Designing a minibinder for an Enterocloster citroniae flavodoxin-like protein

The target is a flavodoxin-like domain-containing protein from Enterocloster citroniae.

Target sequence: MISAAVETGAKARNGKKILIACFSNTGNTLRVAKVIRRITGGTLCVIYPWQPYPSEYCKLKKQAEKEIRENHRPRLLPFETIPEGYDVIFIGTPCWRGRISPPAASFLERIQTDGKIVIPFCTHRGEERGCVEQDIAVLCPNAQVQAGFHVTNAGGDRIAEELESWIQGLQRQGMDKIK

Starting binder sequence: MSREEAHELLRLYHSILRKAQDKGDKGLAKRLREIKEIHAEGMETGDPELLEEALKRFDEFYRRNIAQ

The predicted pose of the binder on its target:
Amino acid sequence: MISAAVETGAKARNGKKILIACFSNTGNTLRVAKVIRRITGGTLCVIYPWQPYPSEYCKLKKQAEKEIRENHRPRLLPFETIPEGYDVIFIGTPCWRGRISPPAASFLERIQTDGKIVIPFCTHRGEERGCVEQDIAVLCPNAQVQAGFHVTNAGGDRIAEELESWIQGLQRQGMDKIK
Amino acid sequence: MSREEAHELLRLYHSILRKAQDKGDKGLAKRLREIKEIHAEGMETGDPELLEEALKRFDEFYRRNIAQ
């Protein structure tokens, strides 16, 4: 389990270890983030855009298309947690039009990721294969960006088992290395 | 007001703003955006009077628009 392996290395460093940051409009990404928190013991940081997005899908899709085309970086609400105190950052986003959501992109531009391990997780409606990991790599050029986890909606009944297996795989890749 | 309470209120204002926007209630949304701006400024500057101003405006807003 990544939590146990990271705890052996990272928790010995006074609790500034794993941040789980996510933006979630309909709650799907947040539900996944909460399972990751349960597995890893990390600190959850919910990303809130200053202006809420519409809940209705057609309005959301139209706004997301415009913002992504324009490379928009929305203002965010103040963070409850200081993101720079962590070595490993899980970054969760819905996959909108195959891309990172603008609020998650804003978050990554506002924090220091140099030398950190950045681990993507994405939720989608099953419509598009994304390049969210590539978007994150561009936003975090001096971070060690890992292979991410992708799931339809909030996943099924086996989401916790799937996440645990994925996280164990990351631990075997030597997450103690920070670039 | 504690740091935790300030964040809780900001999230509350944000949540209600989202509902107002989803319903298309532009007047309600405008008032909540104004409250959020004052509150966020209070958090950023550490000015407790701004936080109290935002809460006072929210309390009046709540009585007029939500508690009814």

Nothing here is measured: all structures and binding effects are computed.

Problem: What happens when the starting binder receives His14Ile/Gln21Tyr in its first helix?

Solution: Binding is predicted to be severely impaired. In the starting design, His14 rests against target Pro52 and Leu77, and Gln21 hydrogen-bonds to the backbone of that proline. A branched hydrocarbon and a bulky ring may fit these places poorly, but the mutant cannot be placed reliably on the target, so the cause stays open. The starting design remains the incumbent.

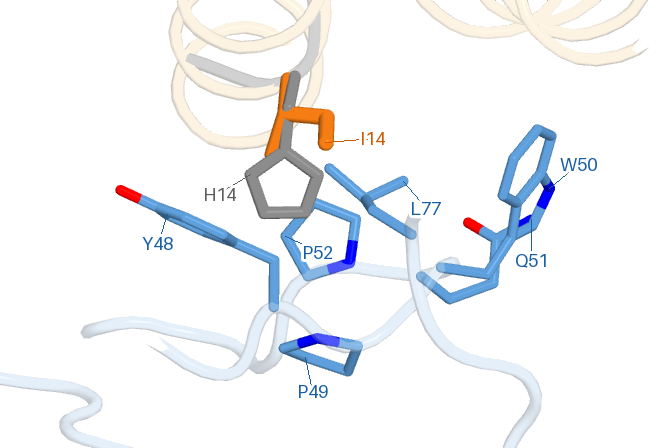
His14Ile, overlaid on the earlier design's pose near target Pro52 and Leu77, with the old side chain gray, the new one orange and target residues blue. The close-ups each come from a single predicted structure, whose polar contacts are dashed; the text counts only contacts that most of the models share.

Problem: How does Leu10Ala/Arg11Lys/His14Leu/Lys36Arg compare with the incumbent?

Solution: It is computed to be highly unfavorable, with no dependable bound structure. Binder Leu10 normally covers target Leu77 and Pro78, which alanine is probably too small to do. The charge-preserving swaps alter Arg11, which pairs with target Glu80, and Lys36, which bonds to the target's Trp50 backbone. His14 loses its ring too, so no single mutation can be blamed.

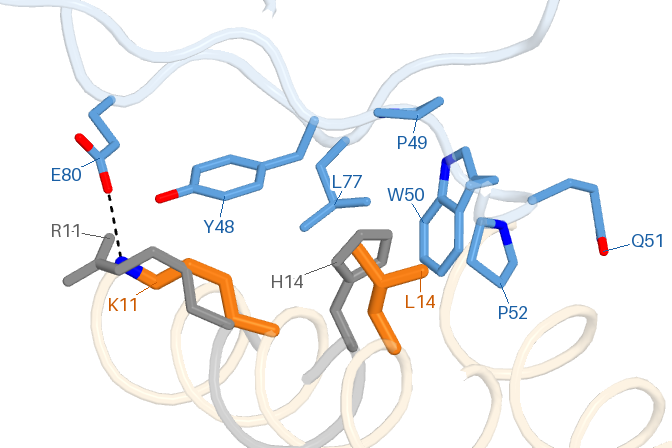
His14Leu and Arg11Lys near target Tyr48, Pro52, Leu77 and Glu80.

Problem: What does His14Glu/Arg18Glu/Glu37Val/Glu44Arg do?

Solution: The mutations are predicted to impair binding greatly, leaving its geometry uncertain. Binder Arg18 donates hydrogen bonds to target Asn25 and Ser55, a role glutamate cannot fill. In the second helix, valine cannot keep Glu37's salt bridge to target Arg75, and Arg44 brings a like charge near that arginine. Burying an acid at binder position 14 could add to the cost.

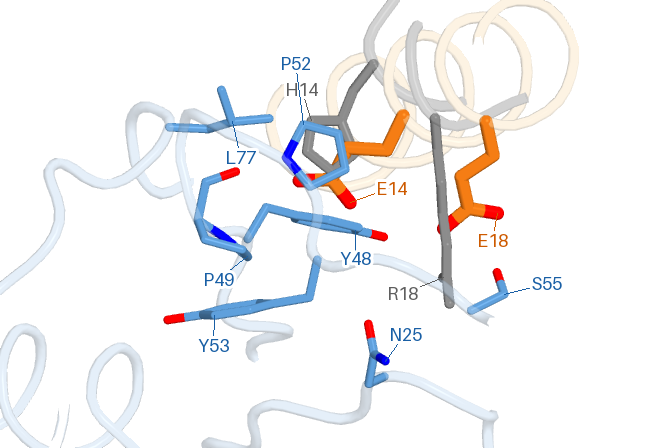
His14Glu and Arg18Glu, overlaid on the earlier pose near target Asn25, Pro52, Ser55 and Leu77.

Problem: Does the binder gain or lose from Arg11Glu/Glu44Asn?

Solution: This pair is computed to be very unfavorable. Binder Arg11 lies against target Tyr48 and forms a salt bridge with target Glu80, whereas binder Glu44 only grazes target Arg75. Turning that salt bridge into repulsion between two acids is the likelier cause, though no trustworthy complex emerges to check it against.

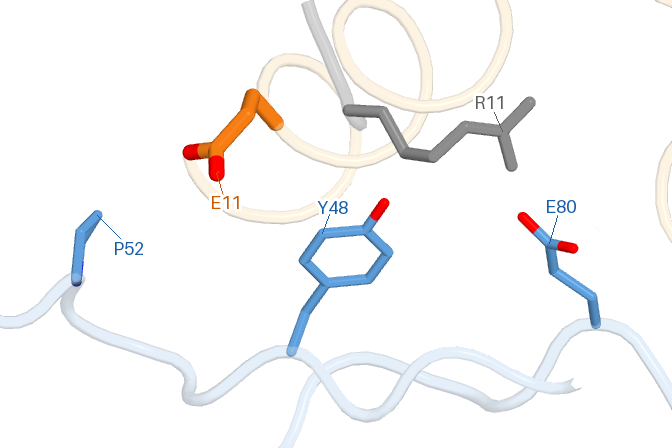
Arg11Glu beside target Tyr48, Pro52 and Glu80.

Problem: And what of Gln21Phe/Glu37Asp?

Solution: A steep drop in binding is predicted, and the model settles on no clear arrangement. Phenylalanine cannot reproduce Gln21's hydrogen bond to target Pro52 and, like the earlier tyrosine, may be too bulky. Aspartate keeps the charge of binder Glu37 but is one carbon shorter, perhaps too short to lie along target Trp50 and reach target Arg75.

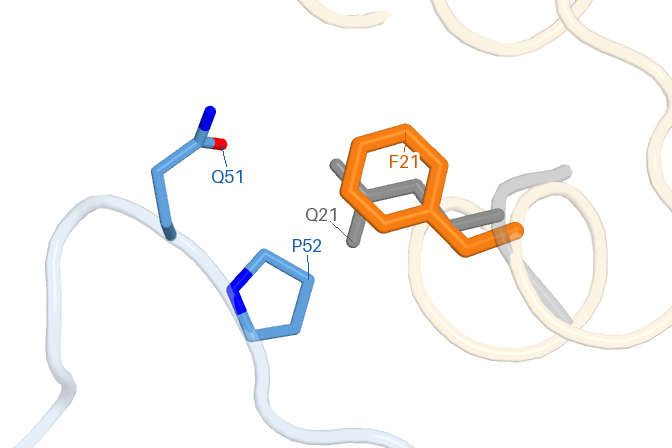
Gln21Phe next to target Gln51 and Pro52.

Problem: How does the binder respond to Gln21Asn/Ala40Val?

Solution: These mutations are predicted to improve binding greatly, and the mutant becomes the incumbent. In the second helix, Ala40 meets only target Trp50, while Val40 meets both Trp50 and Pro78. Binder Asn21 gives up the hydrogen bond to target Pro52 and merely brushes it, and binder Asp22 gains packing on target Ser55.

Valine's extra methyl groups plausibly fill space between two nonpolar rings, although the mutations are not tested apart. The bond from position 21 appears dispensable, so its loss alone is unlikely to explain the tyrosine and phenylalanine mutants.

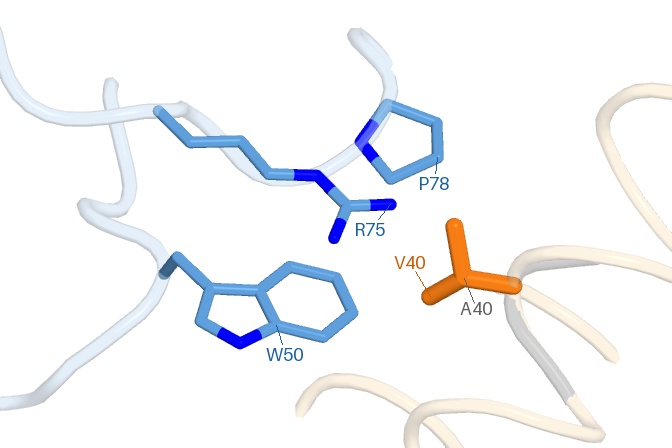
Ala40Val among target Trp50, Arg75 and Pro78.

Problem: With Asn21 and Val40 in place, what follows from Asn21Lys/Asp22Ile?

Solution: The change is computed to be strongly unfavorable, and no reliable docking is found. Binder Asp22 hydrogen-bonds to both the backbone and side chain of target Ser55, which isoleucine's side chain cannot do. Lysine also adds length and charge near target Pro52, so either mutation could contribute.

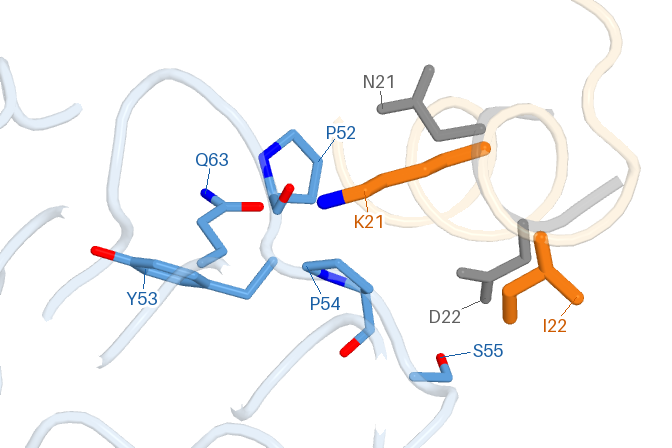
Asp22Ile and Asn21Lys, overlaid on the earlier pose near target Pro52, Pro54 and Ser55.

Problem: What is the effect of Arg3Lys/Arg11Gln/Lys36Ile/Val40Ala?

Solution: Predicted binding is heavily impaired. Binder Arg3 bonds to the backbone of target Phe79 and Glu80, but Lys3 holds no lasting contact. Neutral Gln11 stays against target Tyr48 without the Glu80 salt bridge. Ile36 loses the backbone bond to target Trp50, and Ala40 retains only target Pro78. Binder His7 also slips off that proline.

Binder His14 gains a bond to the target's Pro49 backbone and binder Glu44 gains packing on target Pro78, but these apparently cannot offset so many losses.

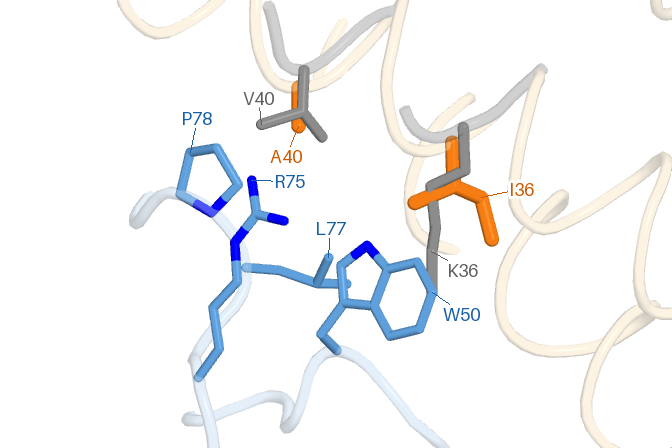
Val40Ala and Lys36Ile near target Trp50, Leu77 and Pro78.

Problem: How does His7Glu/His39Tyr fare?

Solution: It is computed to be far less favorable than the incumbent, with no credible placement. Binder His7 sits against target Pro78 and Glu80, so glutamate there would trade a ring for a charge that may repel Glu80. Binder His39 has no persistent target contact, though tyrosine could disturb the binder's own fold.

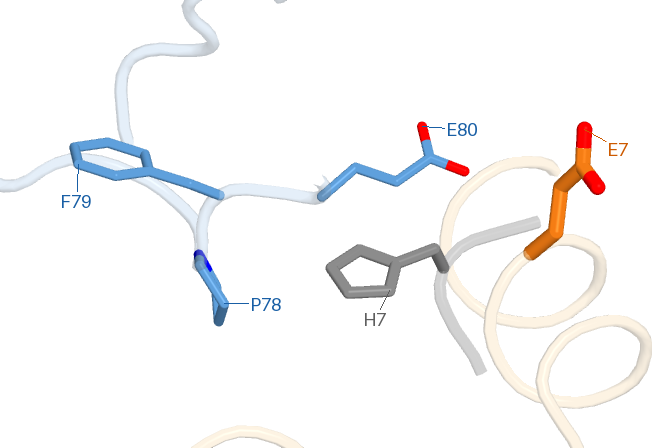
His7Glu, overlaid on the earlier pose beside target Pro78, Phe79 and Glu80.

Problem: What about His7Phe/Pro48Glu, which pairs mutations in the binder's first and third helices?

Solution: Binding is predicted to be essentially unchanged, so the incumbent stays. Phe7 touches target Tyr48, Phe79 and Glu80, where histidine touched Pro78 and Glu80. Meanwhile binder Arg3 loses its bond to the target's Glu80 backbone, and binder His14 loses packing on target Tyr48 and Pro49. Gains and losses may cancel. Binder position 48 stays off the interface with either residue.

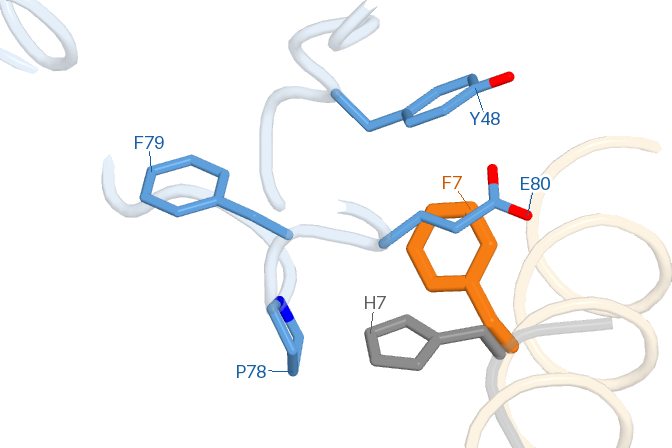
His7Phe among target Tyr48, Pro78, Phe79 and Glu80.

Problem: What does His7Phe/Asp25Met/Arg33Lys/Met43Ile yield?

Solution: The combination is computed to be favorable, and this mutant takes over as incumbent. Here Phe7 keeps histidine's contacts with target Pro78 and Glu80 and adds Phe79, although binder His14 again loses target Tyr48 and Pro49. Ile43 rests on target Pro78 as methionine did, Lys33 only skims target Gln51 as arginine did, and loop residue 25 remains off the interface.

A nonpolar ring and a compact, branched side chain may enclose the proline better. Yet His7Phe brings no net gain in the previous mutant, so it cannot take sole credit.

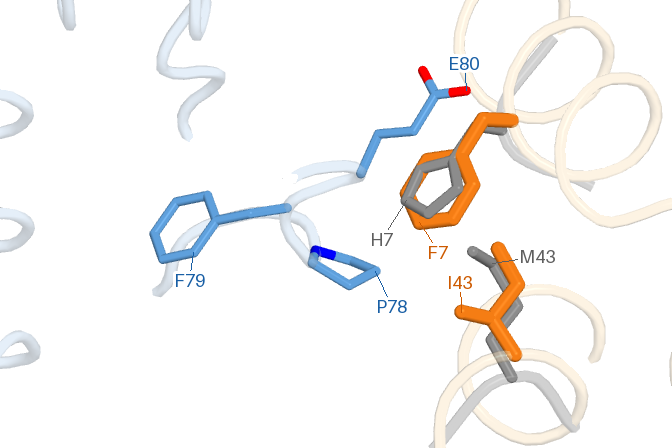
His7Phe and Met43Ile around target Pro78, Phe79 and Glu80.

Problem: Starting from this incumbent, what does Phe7Leu/His14Phe/Lys36Arg/Glu44Met do?

Solution: A large impairment of binding is predicted. Leu7 keeps only target Glu80, giving up Pro78 and Phe79. Phe14 touches target Tyr48, Pro49 and Pro52 but leaves Leu77. Arg36 preserves its contacts with target Trp50 yet also leaves Leu77, and binder Arg3 loses its bond to target Glu80. Met44 adds packing on target Pro78, but the overall retreat from the target's Leu77 to Glu80 stretch probably matters more.

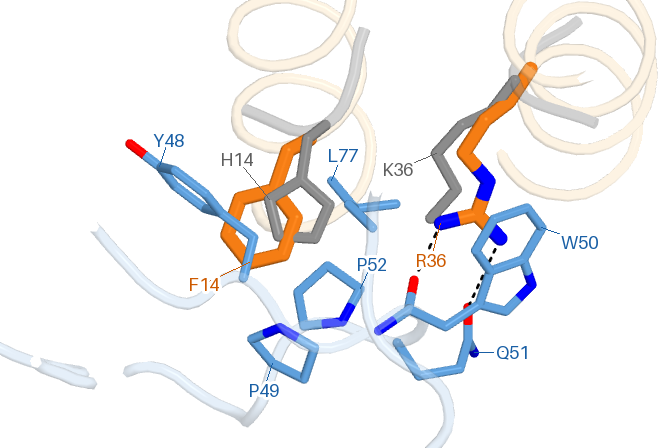
His14Phe and Lys36Arg near target Tyr48, Trp50, Pro52 and Leu77.

Problem: How does the complex respond to Leu10Phe/Arg18Leu/Lys33Arg/Glu44Asp?

Solution: This set is computed to be deeply unfavorable and gives no convincing complex. Leucine cannot replace the hydrogen bonds from binder Arg18 to target Asn25, Tyr53 and Ser55, and Phe10 may crowd target Leu77 and Pro78. Binder positions 33 and 44 make only glancing contacts, so their conservative swaps seem less likely causes.

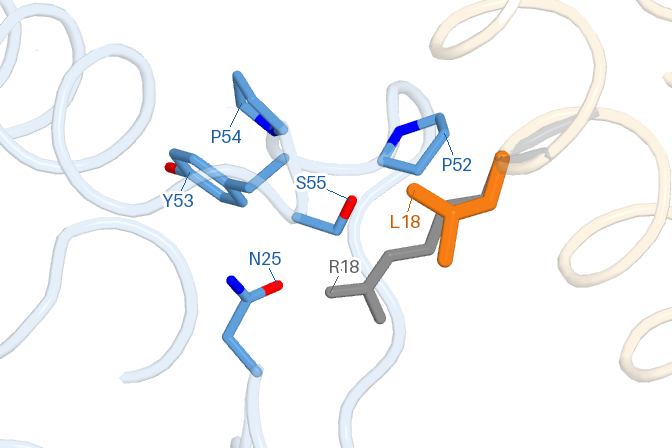
Arg18Leu near target Asn25, Pro52, Tyr53 and Ser55.

Problem: What comes of Asp22Ser/Glu37Gly?

Solution: The pair is predicted to impair binding. Ser22 is polar but makes neither of aspartate's hydrogen bonds to target Ser55, and binder Arg18 loses its bond to that serine too. Gly37 has no side chain to lay against target Trp50 and may loosen the second helix. Aspartate may therefore help organize its neighbor as well as making its own bonds.

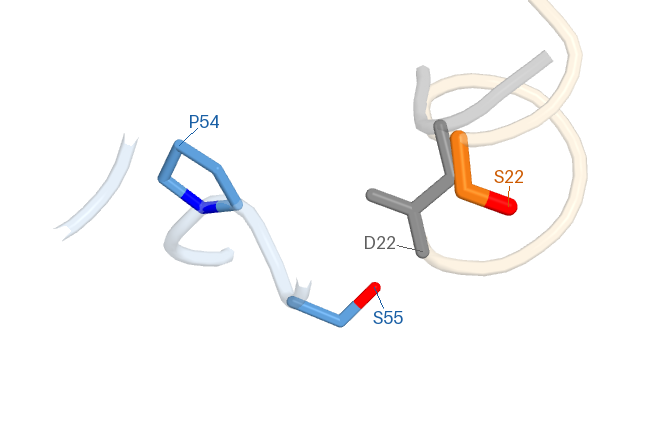
Asp22Ser beside target Pro54 and Ser55.

Problem: Where does Glu4Arg/Asp22Leu leave the binder?

Solution: The result is computed to be unfavorable. Leu22 forfeits the hydrogen bonds to target Ser55, and binder Arg18 loses its bond to the target's Tyr53 backbone. Arg4, despite its complementary charge, stays as marginal to target Glu80 as glutamate was. Binder Glu37 regains a salt bridge with target Arg75, apparently too little to compensate. The mutant again suggests that position 22 needs its carboxylate.

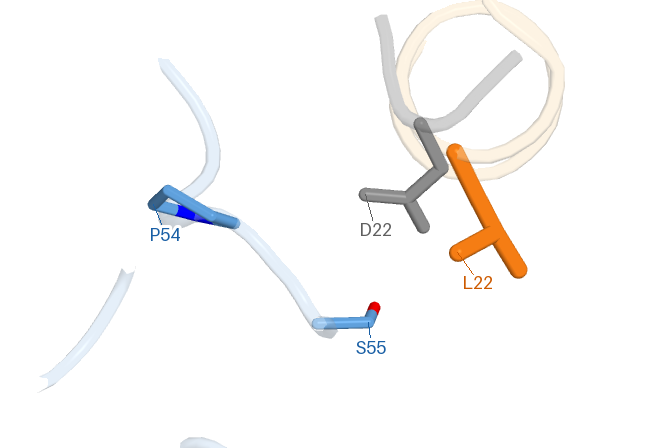
Asp22Leu beside target Pro54 and Ser55.

Problem: What happens with Arg3Lys/Leu17Asn/Arg18Glu/Lys36Glu?

Solution: Binding is predicted to be sharply impaired, with no well-defined bound position. Asn17 puts a polar group where leucine covers target Pro52. Glutamates at binder positions 18 and 36 replace donors that bond to the target's backbone, and Lys3 repeats a swap that earlier lost contact. Each is a plausible cost.

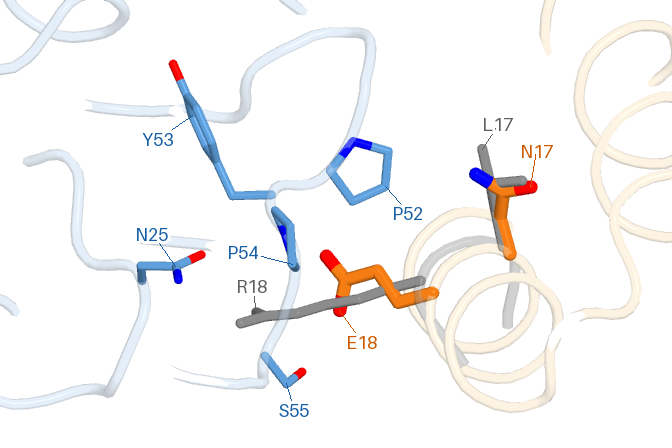
Arg18Glu and Leu17Asn, overlaid on the earlier pose near target Asn25, Pro52, Tyr53 and Ser55.

The best design overall carries His7Phe/Gln21Asn/Asp25Met/Arg33Lys/Ala40Val/Met43Ile. It is predicted to bind far better than the starting binder, through a confidently modelled interface.

Its sequence is: MSREEAFELLRLYHSILRKANDKGMKGLAKRLKEIKEIHVEGIETGDPELLEEALKRFDEFYRRNIAQ

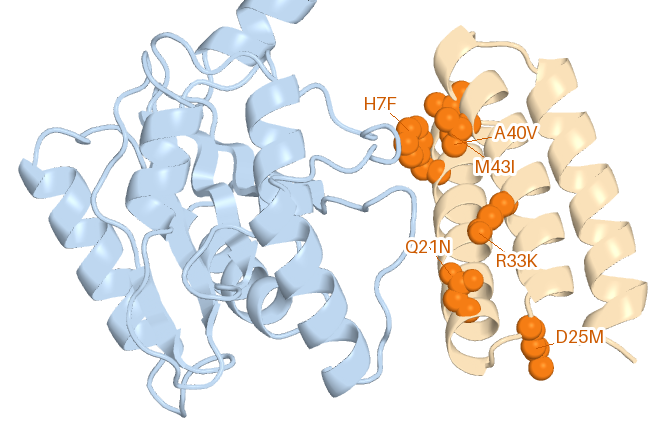
The whole final complex, with the target pale blue, the binder pale orange and side chains that differ from the start as orange spheres.

The predictions favor a binder that covers the nonpolar parts of the target's loops with closely fitting side chains. Binder Phe7, Leu10, Val40 and Ile43 surround target Pro78, while Val40 and Glu37 lie against target Trp50. Binder His14 and Leu17 cover target Pro52, with the histidine also reaching Leu77.

Around this core, the predictions favor specific polar partners: Arg3 for the backbone of target Phe79 and Glu80, Arg11 for the Glu80 carboxylate, Lys36 for the Trp50 backbone, Arg18 for Asn25, Tyr53 and Ser55, and Asp22 for Ser55.

They disfavor acids at binder positions 7, 11, 18 and 36, large side chains at 21, and replacing His14 or Asp22. Even swaps that keep a charge deserve caution. Because every mutant combines mutations, these preferences are inferences from patterns of predicted binding.